Side-chain changes in a nanobody against a PRD domain-containing protein

The target was a PRD domain-containing protein from Atopobiaceae.

Target sequence: MERDELDERIEVLRSCGFVDDAQARELEGMAEALVRECGVSRESEVLATLVTHVAAALRRVREGEPITPLAPETLQDVRESPVYEEALRIQRELLDIISTELPDAEKDFVLVHVGGLLLSQANE

Starting nanobody, numbered sequentially along its chain: QVQLQESGGGLVQAGGSLRLSCAASGSISPSYAMTWYRQAPGKQREWVATMFVGEFIDYASSVEGRFTLSRDNAKNTVYLQMNSLKPEDTAVYYCNLQEAGAEYWGQGTQVTVSS

The two are predicted to dock like this:
């Protein structure tokens, strides 16, 4: 089975200890959901960044290292975005794929990344 | 085969700065992570920061805001800029390169922060 660059990124994330085997499979499922839901290419840097950010969030939760929450102004910008409702739906789908419960600050970062991904596809 | 060479360690007073370099030579896979670890005598190796291809960077909370990773692609070199150094930053700092099927380590560079 040939690995593409995204599969190699997930393997590097596992090998360097950011995620375990089960979490790597969850990241694969998350990537597949984003390709399906957003029509994004597997070669997209935005997709690779989102996957890597979630892996870092999983590491932070495991190590007990909280992330600084997004500024309220940033969250308001996402809420006012034309893609907001779709971003919320997709964010919830992604969070259901990962078994680890993320803190609200991490969920907000996922929402922003999904929103950014959707906007990148809409402006094409 | 990849070889890693760290440099830039030394002795510095608390509050000072150092810049570490990790130069890579050899054939590198397109997908990799460059990590700095540190190890003080008698302690387990501690993760400091990782840079992935595409320049996604993550820092340990103990160094975030004080340490900055950067990369010079022309030189295949990653830098760790260490500011506001504290005595607890004293350690041997190791550069690591992780590919999907291979891992490489440098020999380490000593950083000593005096109070």
């Amino acid at each position: 089975m040939e690995r593409d660059e995204l599969d190699e990124r997930i393997e590097v994330l596992r090998s360097c200890g950011f995620v375990d085997d089960a979490q790597a499979r969850e990241l694969e499922g998350m990537a597949e959901a984003l390709v399906r839901e957003c029509g994004v290419s597997r070669e997209s840097e935005v997709l690779a960044t989102l996957v890597t950010h979630v892996a870092a969030a999983l590491r932070r939760v495991r190590e007990g290292e909280p992330i600084t929450p997004l500024a309220p102004e940033t969250l308001q910008d996402v809420r006012e975005s034309p893609v907001y409702e779709e971003a919320l739906r997709i964010q919830r789908e992604l969070l259901d794929i990962i078994s680890t419960e993320l803190p609200d600050a991490e969920k907000d970062f996922v929402l922003v990344h999904v929103g950014g991904l959707l906007l990148s596809q809409a402006n094409e | 085969q990849v070889q890693l060479q760290e440099s830039g360690g030394g002795l510095v007073q608390a509050g000072g700065s150092l810049r570490l370099s990790c130069a890579a030579s050899g054939s590198i896979s397109p997908s990799y992570a460059m990590t700095w670890y540190r190890q003080a005598p008698g302690k387990q190796r501690e993760w400091v920061a990782t840079m992935f291809v595409g320049e996604f960077i993550d820092y340990a909370s103990s160094v975030e805001g004080r340490f900055t990773l950067s990369r010079d692609n022309a030189k295949n070199t990653v830098y760790l800029q260490m500011n506001s150094l504290k005595p607890e930053d004293t350690a041997v700092y190791y550069c690591n390169l992780q590919e999907a099927g291979a891992e490489y380590w440098g020999q380490g560079t000593q950083v000593t922060v005096s109070s």

All structures and binding effects here were computed, and only experiments could confirm them.

1. Asp58Glu, in the binder's CDR2, was predicted to strengthen binding. Aspartate had rested against target Phe18 and formed a salt bridge with Arg60. Glutamate kept both contacts, reached target Ala56 and added a salt bridge with Arg59. Its extra methylene probably brought the negative charge within reach of the neighbouring arginines. This mutant became the template for further changes.

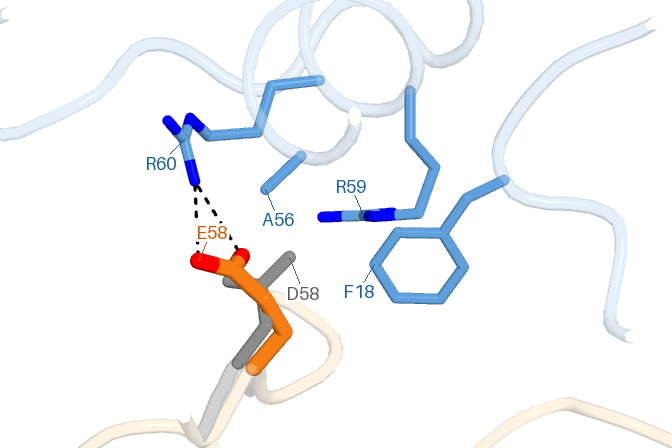
Asp58Glu, with the old side chain in gray, the new one in orange, and target Phe18, Ala56, Arg59 and Arg60 in blue. These views use one predicted model apiece and draw its polar contacts as dashes; the text counts only contacts that most of the models share.

2. Tyr32Met/Phe52Met ranked far lower than the template. In CDR1, residue 32 only grazed target Val12 with either side chain. In CDR2, Phe52 had lain against target Val12, Leu13, Cys16, Phe18 and Thr52, whereas methionine met only Arg9, Val12 and Leu13. Binder Phe56 also lost target His53. Poorer coverage of this largely hydrophobic patch seemed the likelier cause, although the changes were not separated.

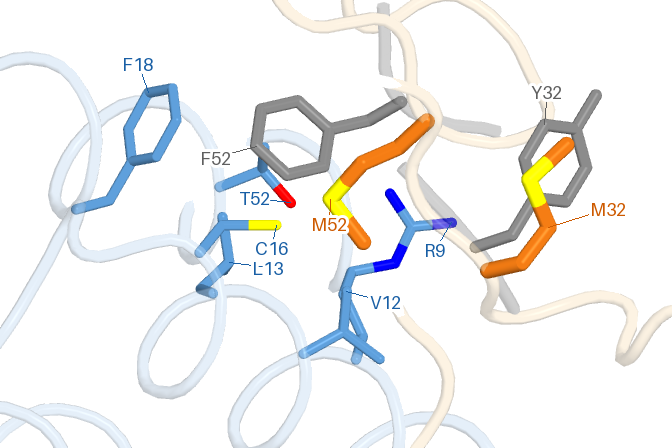
Tyr32Met/Phe52Met with target Arg9, Val12, Leu13, Cys16, Phe18 and Thr52.

3. Tyr59Ala left the modelled interaction essentially unchanged. Tyrosine and alanine at this CDR2 position both made only marginal contact with target Arg59, which suggested that the ring contributed little to the interface. The template kept its tyrosine.

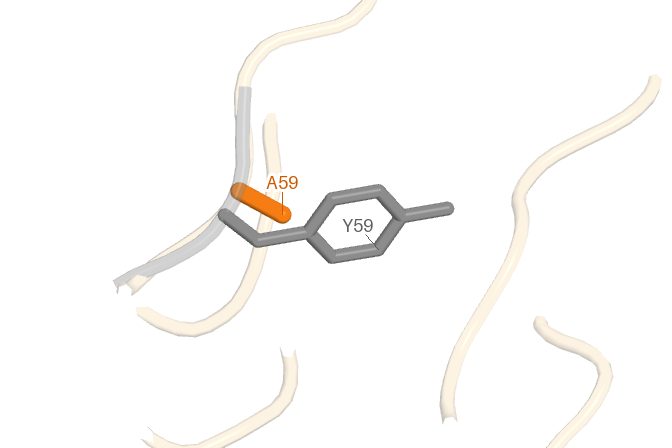
Tyr59Ala, with no target residue near enough to be drawn.

4. With Ala33Glu, the modelled interaction got much weaker. The small CDR1 alanine had just brushed target Val12, and the mutant could not be placed reliably on the target. A longer, charged side chain probably fitted poorly beside that nonpolar surface, where it would have had to shed water.

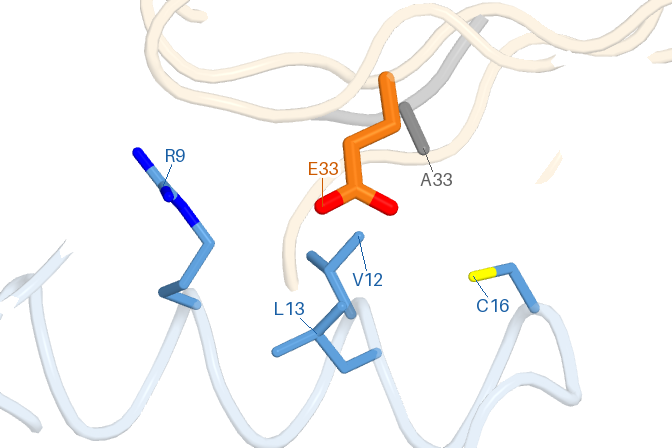
Ala33Glu overlaid on the template's pose, with target Arg9, Val12, Leu13 and Cys16.

5. Glu58Ser/Glu99Lys was predicted to bind far more weakly, and its position on the target was uncertain. Serine removed the charge that had paired with target Arg59 and Arg60, while lysine reversed a CDR3 charge at the fringe of target Val12. The lost salt bridges offered a plausible explanation, but either change could have contributed.

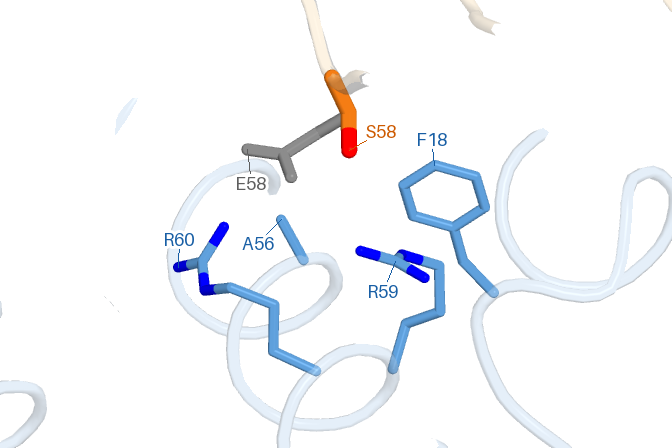
Glu58Ser overlaid on the template's pose, with target Phe18, Ala56, Arg59 and Arg60.

6. Glu58Asp/Ala100Ser ranked lower. The shorter acid retained only the salt bridge to target Arg60. In CDR3, serine traded alanine's packing against target Glu8 and Glu11 for a hydrogen bond to Arg3. Binder Ser61 gained a backbone hydrogen bond to target Glu65, but binder Ser31 and Val53 lost their contacts with Glu8 and Arg9, respectively. The result agreed with the earlier preference for Glu58 and left the serine's own effect unresolved.

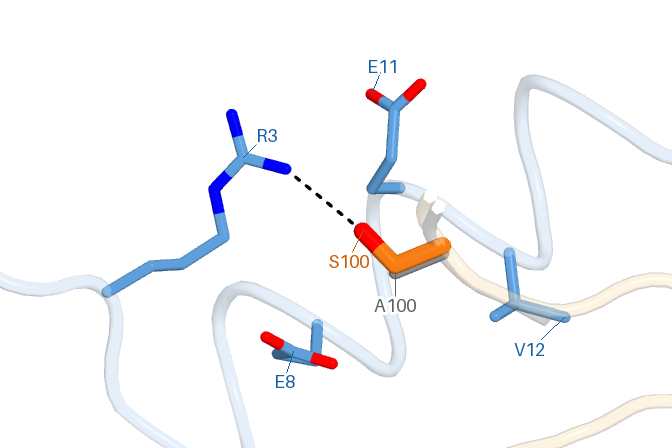
Ala100Ser with target Arg3, Glu8, Glu11 and Val12.

7. Phe52Asp was predicted to weaken binding greatly. The phenyl ring had covered the target patch around Leu13, Cys16 and Phe18, and with aspartate no dependable arrangement of the complex emerged. A small, charged group was presumably a poor substitute on a surface suited to hydrophobic packing.

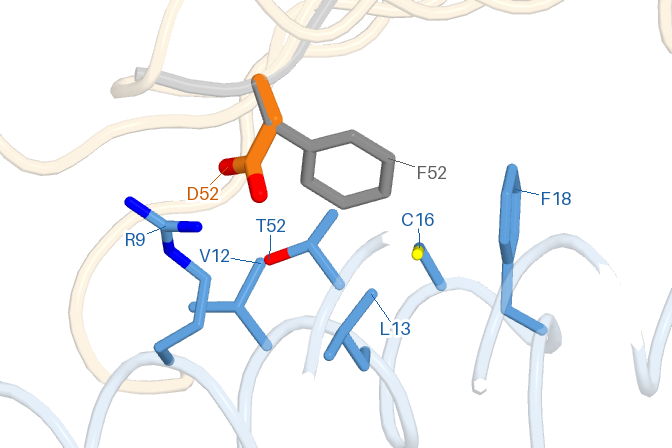
Phe52Asp overlaid on the template's pose, with target Arg9, Val12, Leu13, Cys16, Phe18 and Thr52.

8. Phe52Ser/Glu99Trp ranked far lower and gave no reliable binding geometry. Serine was uncharged, but probably too small and polar to replace the ring against target Leu13 and Phe18. The bulky tryptophan, replacing a glutamate that had skimmed target Val12, may also have interfered.

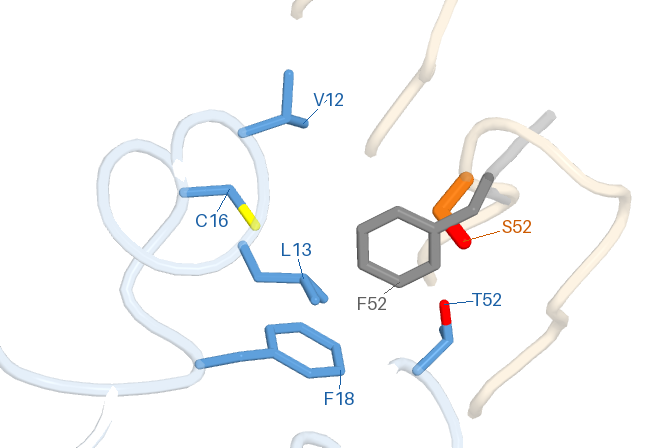
Phe52Ser overlaid on the template's pose, with target Val12, Leu13, Cys16, Phe18 and Thr52.

9. Phe56Leu/Gly101Arg was predicted to bind more tightly. In CDR2, leucine preserved the packing against target Thr52 and His53 but gave up Ala56. In CDR3, where glycine had made no consistent contact, arginine formed a salt bridge with target Glu8, though it also approached the positive Arg3. Binder Val53 lost its backbone hydrogen bond to target Arg9, and binder Glu58 its bridge to Arg59. The new charge pair may have outweighed these costs, but neither change was tested alone. Both were carried into the new template.

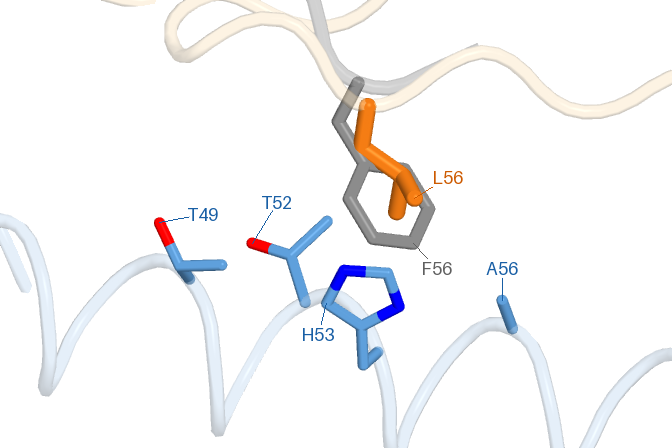
Phe56Leu with target Thr49, Thr52, His53 and Ala56.

10. Ser31Asp/Ala100Asn made the modelled interaction much weaker, leaving the mutant's contacts uncertain. In the template, binder Ser31 had sat against target Glu8, while binder Ala100 had touched Glu11 and made a backbone hydrogen bond to Ser15. Aspartate may have been repelled by this acidic stretch of target helix, and asparagine may have crowded it.

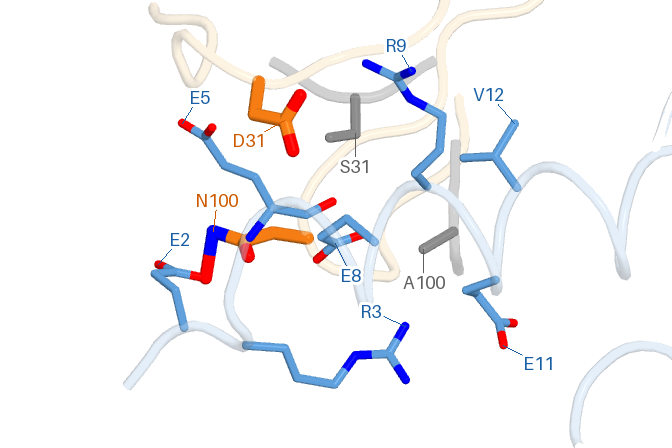
Ser31Asp/Ala100Asn with target residues including Glu5, Glu8, Arg9 and Glu11.

11. Gln98Ser, in CDR3, ranked far lower. Glutamine had lain across target Ser15 and Cys16, whereas serine reached only Cys16. Binder Glu99 gained a backbone hydrogen bond to target Ser15, but binder Ser31 came away from Glu8. The shorter side chain apparently filled this part of the interface less well.

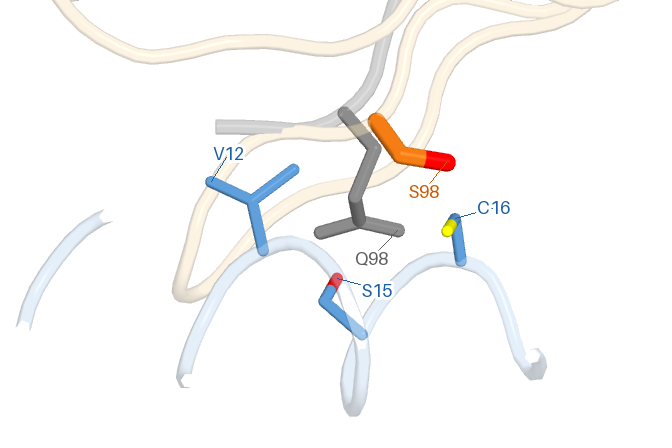
Gln98Ser with target Val12, Ser15 and Cys16.

12. Val53Thr/Gln98Arg was predicted to weaken binding. Threonine in CDR2 settled against target Arg9, which valine had only grazed, and the new arginine maintained the contacts with target Ser15 and Cys16. Binder Thr50, however, lost its packing against target Phe18. That loss may have mattered, but it could not be assigned to either change.

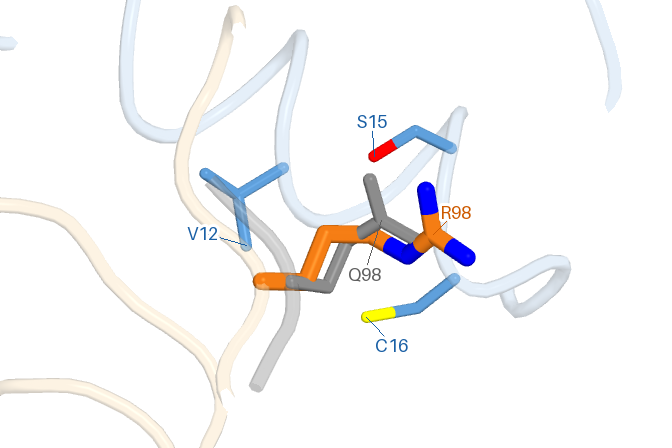
Gln98Arg beside target Val12, Ser15 and Cys16.

13. The Gln98Ala mutant was predicted to bind much more weakly. Alanine still touched target Ser15 and Cys16. Binder Ala33 even gained contact with Cys16, and binder Glu99 a backbone hydrogen bond to Ser15, although binder Leu56 lost target His53. These contacts did not readily explain so large a drop.

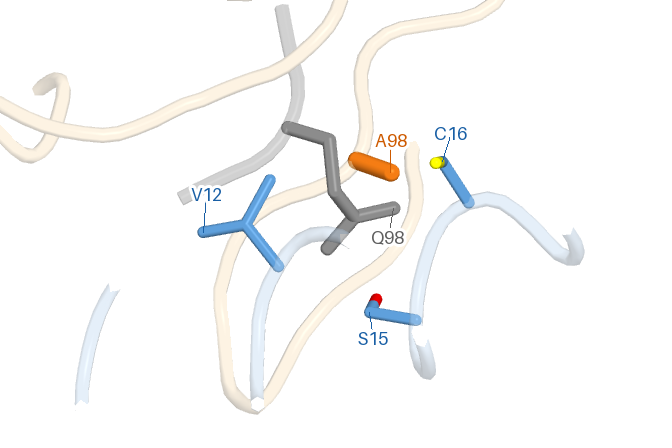
Gln98Ala with target Val12, Ser15 and Cys16.

14. Val53Lys/Glu99Tyr ranked far lower, with no trustworthy placement on the target. Both original residues had been peripheral, valine near target Arg9 and glutamate near Val12 and Ser15. Repulsion between lysine and Arg9 was one possible cause, and tyrosine's bulk or the loss of the acid was another.

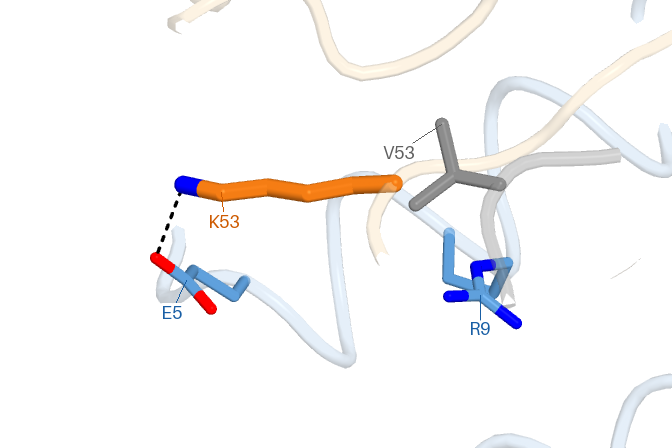
Val53Lys with target Glu5 and Arg9.

15. For Phe52Gln/Gly54Met, the modelled interaction got far weaker and the binding geometry was unresolved. A polar amide replaced the ring that had covered target Leu13, Cys16, Phe18 and Thr52, echoing the earlier polar substitutions. Gly54 had hardly contacted target Glu45, but replacing it may also have restricted the shape of CDR2.

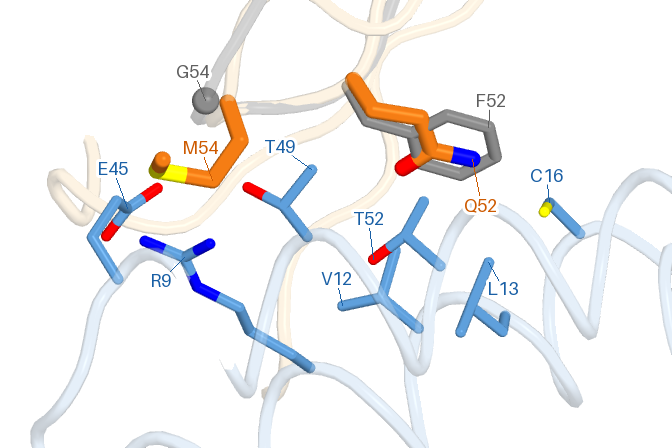
Phe52Gln/Gly54Met overlaid on the template's pose, with target residues including Leu13, Cys16, Glu45 and Thr52.

16. Gln98Asn/Glu99Asp ranked lower. Each side chain lost a methylene. Asparagine stayed against target Cys16 and hydrogen-bonded to Ser15 in place of glutamine's packing, while aspartate still skimmed Val12 but no longer Ser15. Binder Ala100 gained contact with target Glu8, and binder Arg101 was no longer close to Arg3. These seemingly favorable shifts left the decline unexplained.

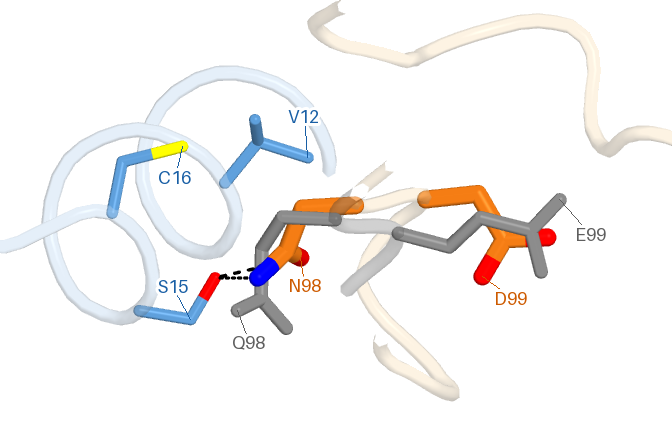
Gln98Asn/Glu99Asp with target Val12, Ser15 and Cys16.

17. Tyr59Arg was predicted to weaken binding. Old and new side chains alike made only glancing contact with target Arg59 and Glu65, so the contacts offered no explanation. Since alanine had been tolerated in an earlier template, added positive charge near the target's arginines was a likelier cause than loss of the ring.

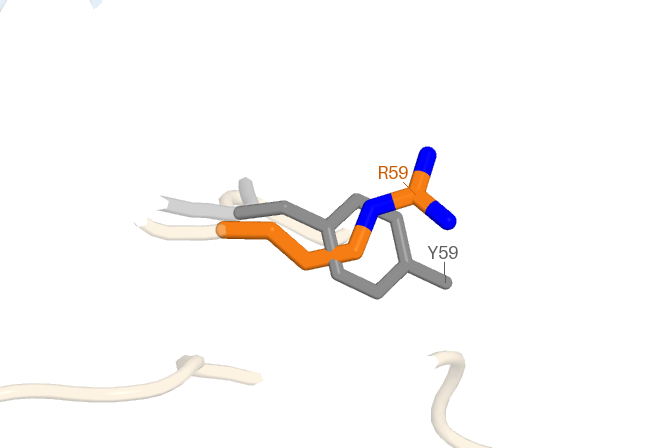
Binder Tyr59Arg, with no target residue within drawing distance.

18. Phe52Ile/Val53Ser ranked higher. Isoleucine kept the packing against target Leu13, Phe18 and Thr52 and gave up Cys16, which binder Ala33 now contacted. Serine, like valine, only brushed target Arg9, but that arginine gained a hydrogen bond from binder Ser31 and a salt bridge with binder Glu55. The smaller side chains may together have let the loops settle closer while preserving hydrophobic contact. Both changes were kept.

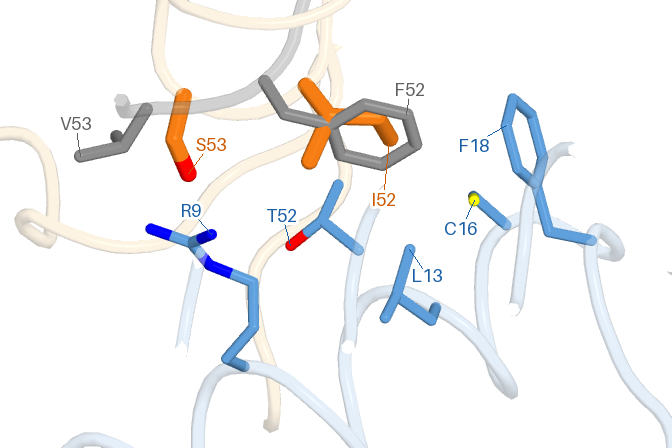
Phe52Ile/Val53Ser with target Arg9, Leu13, Cys16, Phe18 and Thr52.

The best design overall combined Phe52Ile/Val53Ser/Phe56Leu/Asp58Glu/Gly101Arg. It ranked far higher than the starting nanobody, and its interface was predicted with confidence.

Final sequence: QVQLQESGGGLVQAGGSLRLSCAASGSISPSYAMTWYRQAPGKQREWVATMISGELIEYASSVEGRFTLSRDNAKNTVYLQMNSLKPEDTAVYYCNLQEARAEYWGQGTQVTVSS

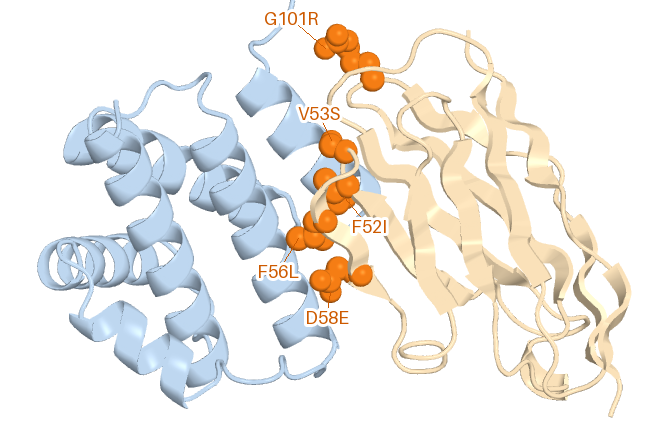
The whole final complex, with the target in pale blue, the binder in pale orange and the side chains that differ from the start as orange spheres.

The predictions favored a binder with a hydrophobic centre and complementary charges around it. In CDR2, Ile52 and Leu56, supported by Thr50, covered the target surface formed by Leu13, Phe18, Thr52, His53 and Ala56. Binder position 52 fared well as phenylalanine, or as isoleucine alongside Ser53. At position 58, glutamate reached target Arg59 and Arg60, and it was the only gain traced to a single change.

Along the target helix bearing Glu8 and Cys16, the predictions favored Gln98 and the small residues Ser31, Ala33 and Ala100 in the binder. The best model also paired binder Glu55 with target Arg9, and binder Arg101 with target Glu8.

The changes to avoid, by these predictions, were polar or charged residues at binder position 52, glutamate at 33, arginine at 59 and replacements of Gln98, particularly short ones. Met52, Asp31, Lys53 and substitutions of Glu99 also appeared only in lower-ranked binders, but always with another change, so the case against each was less certain.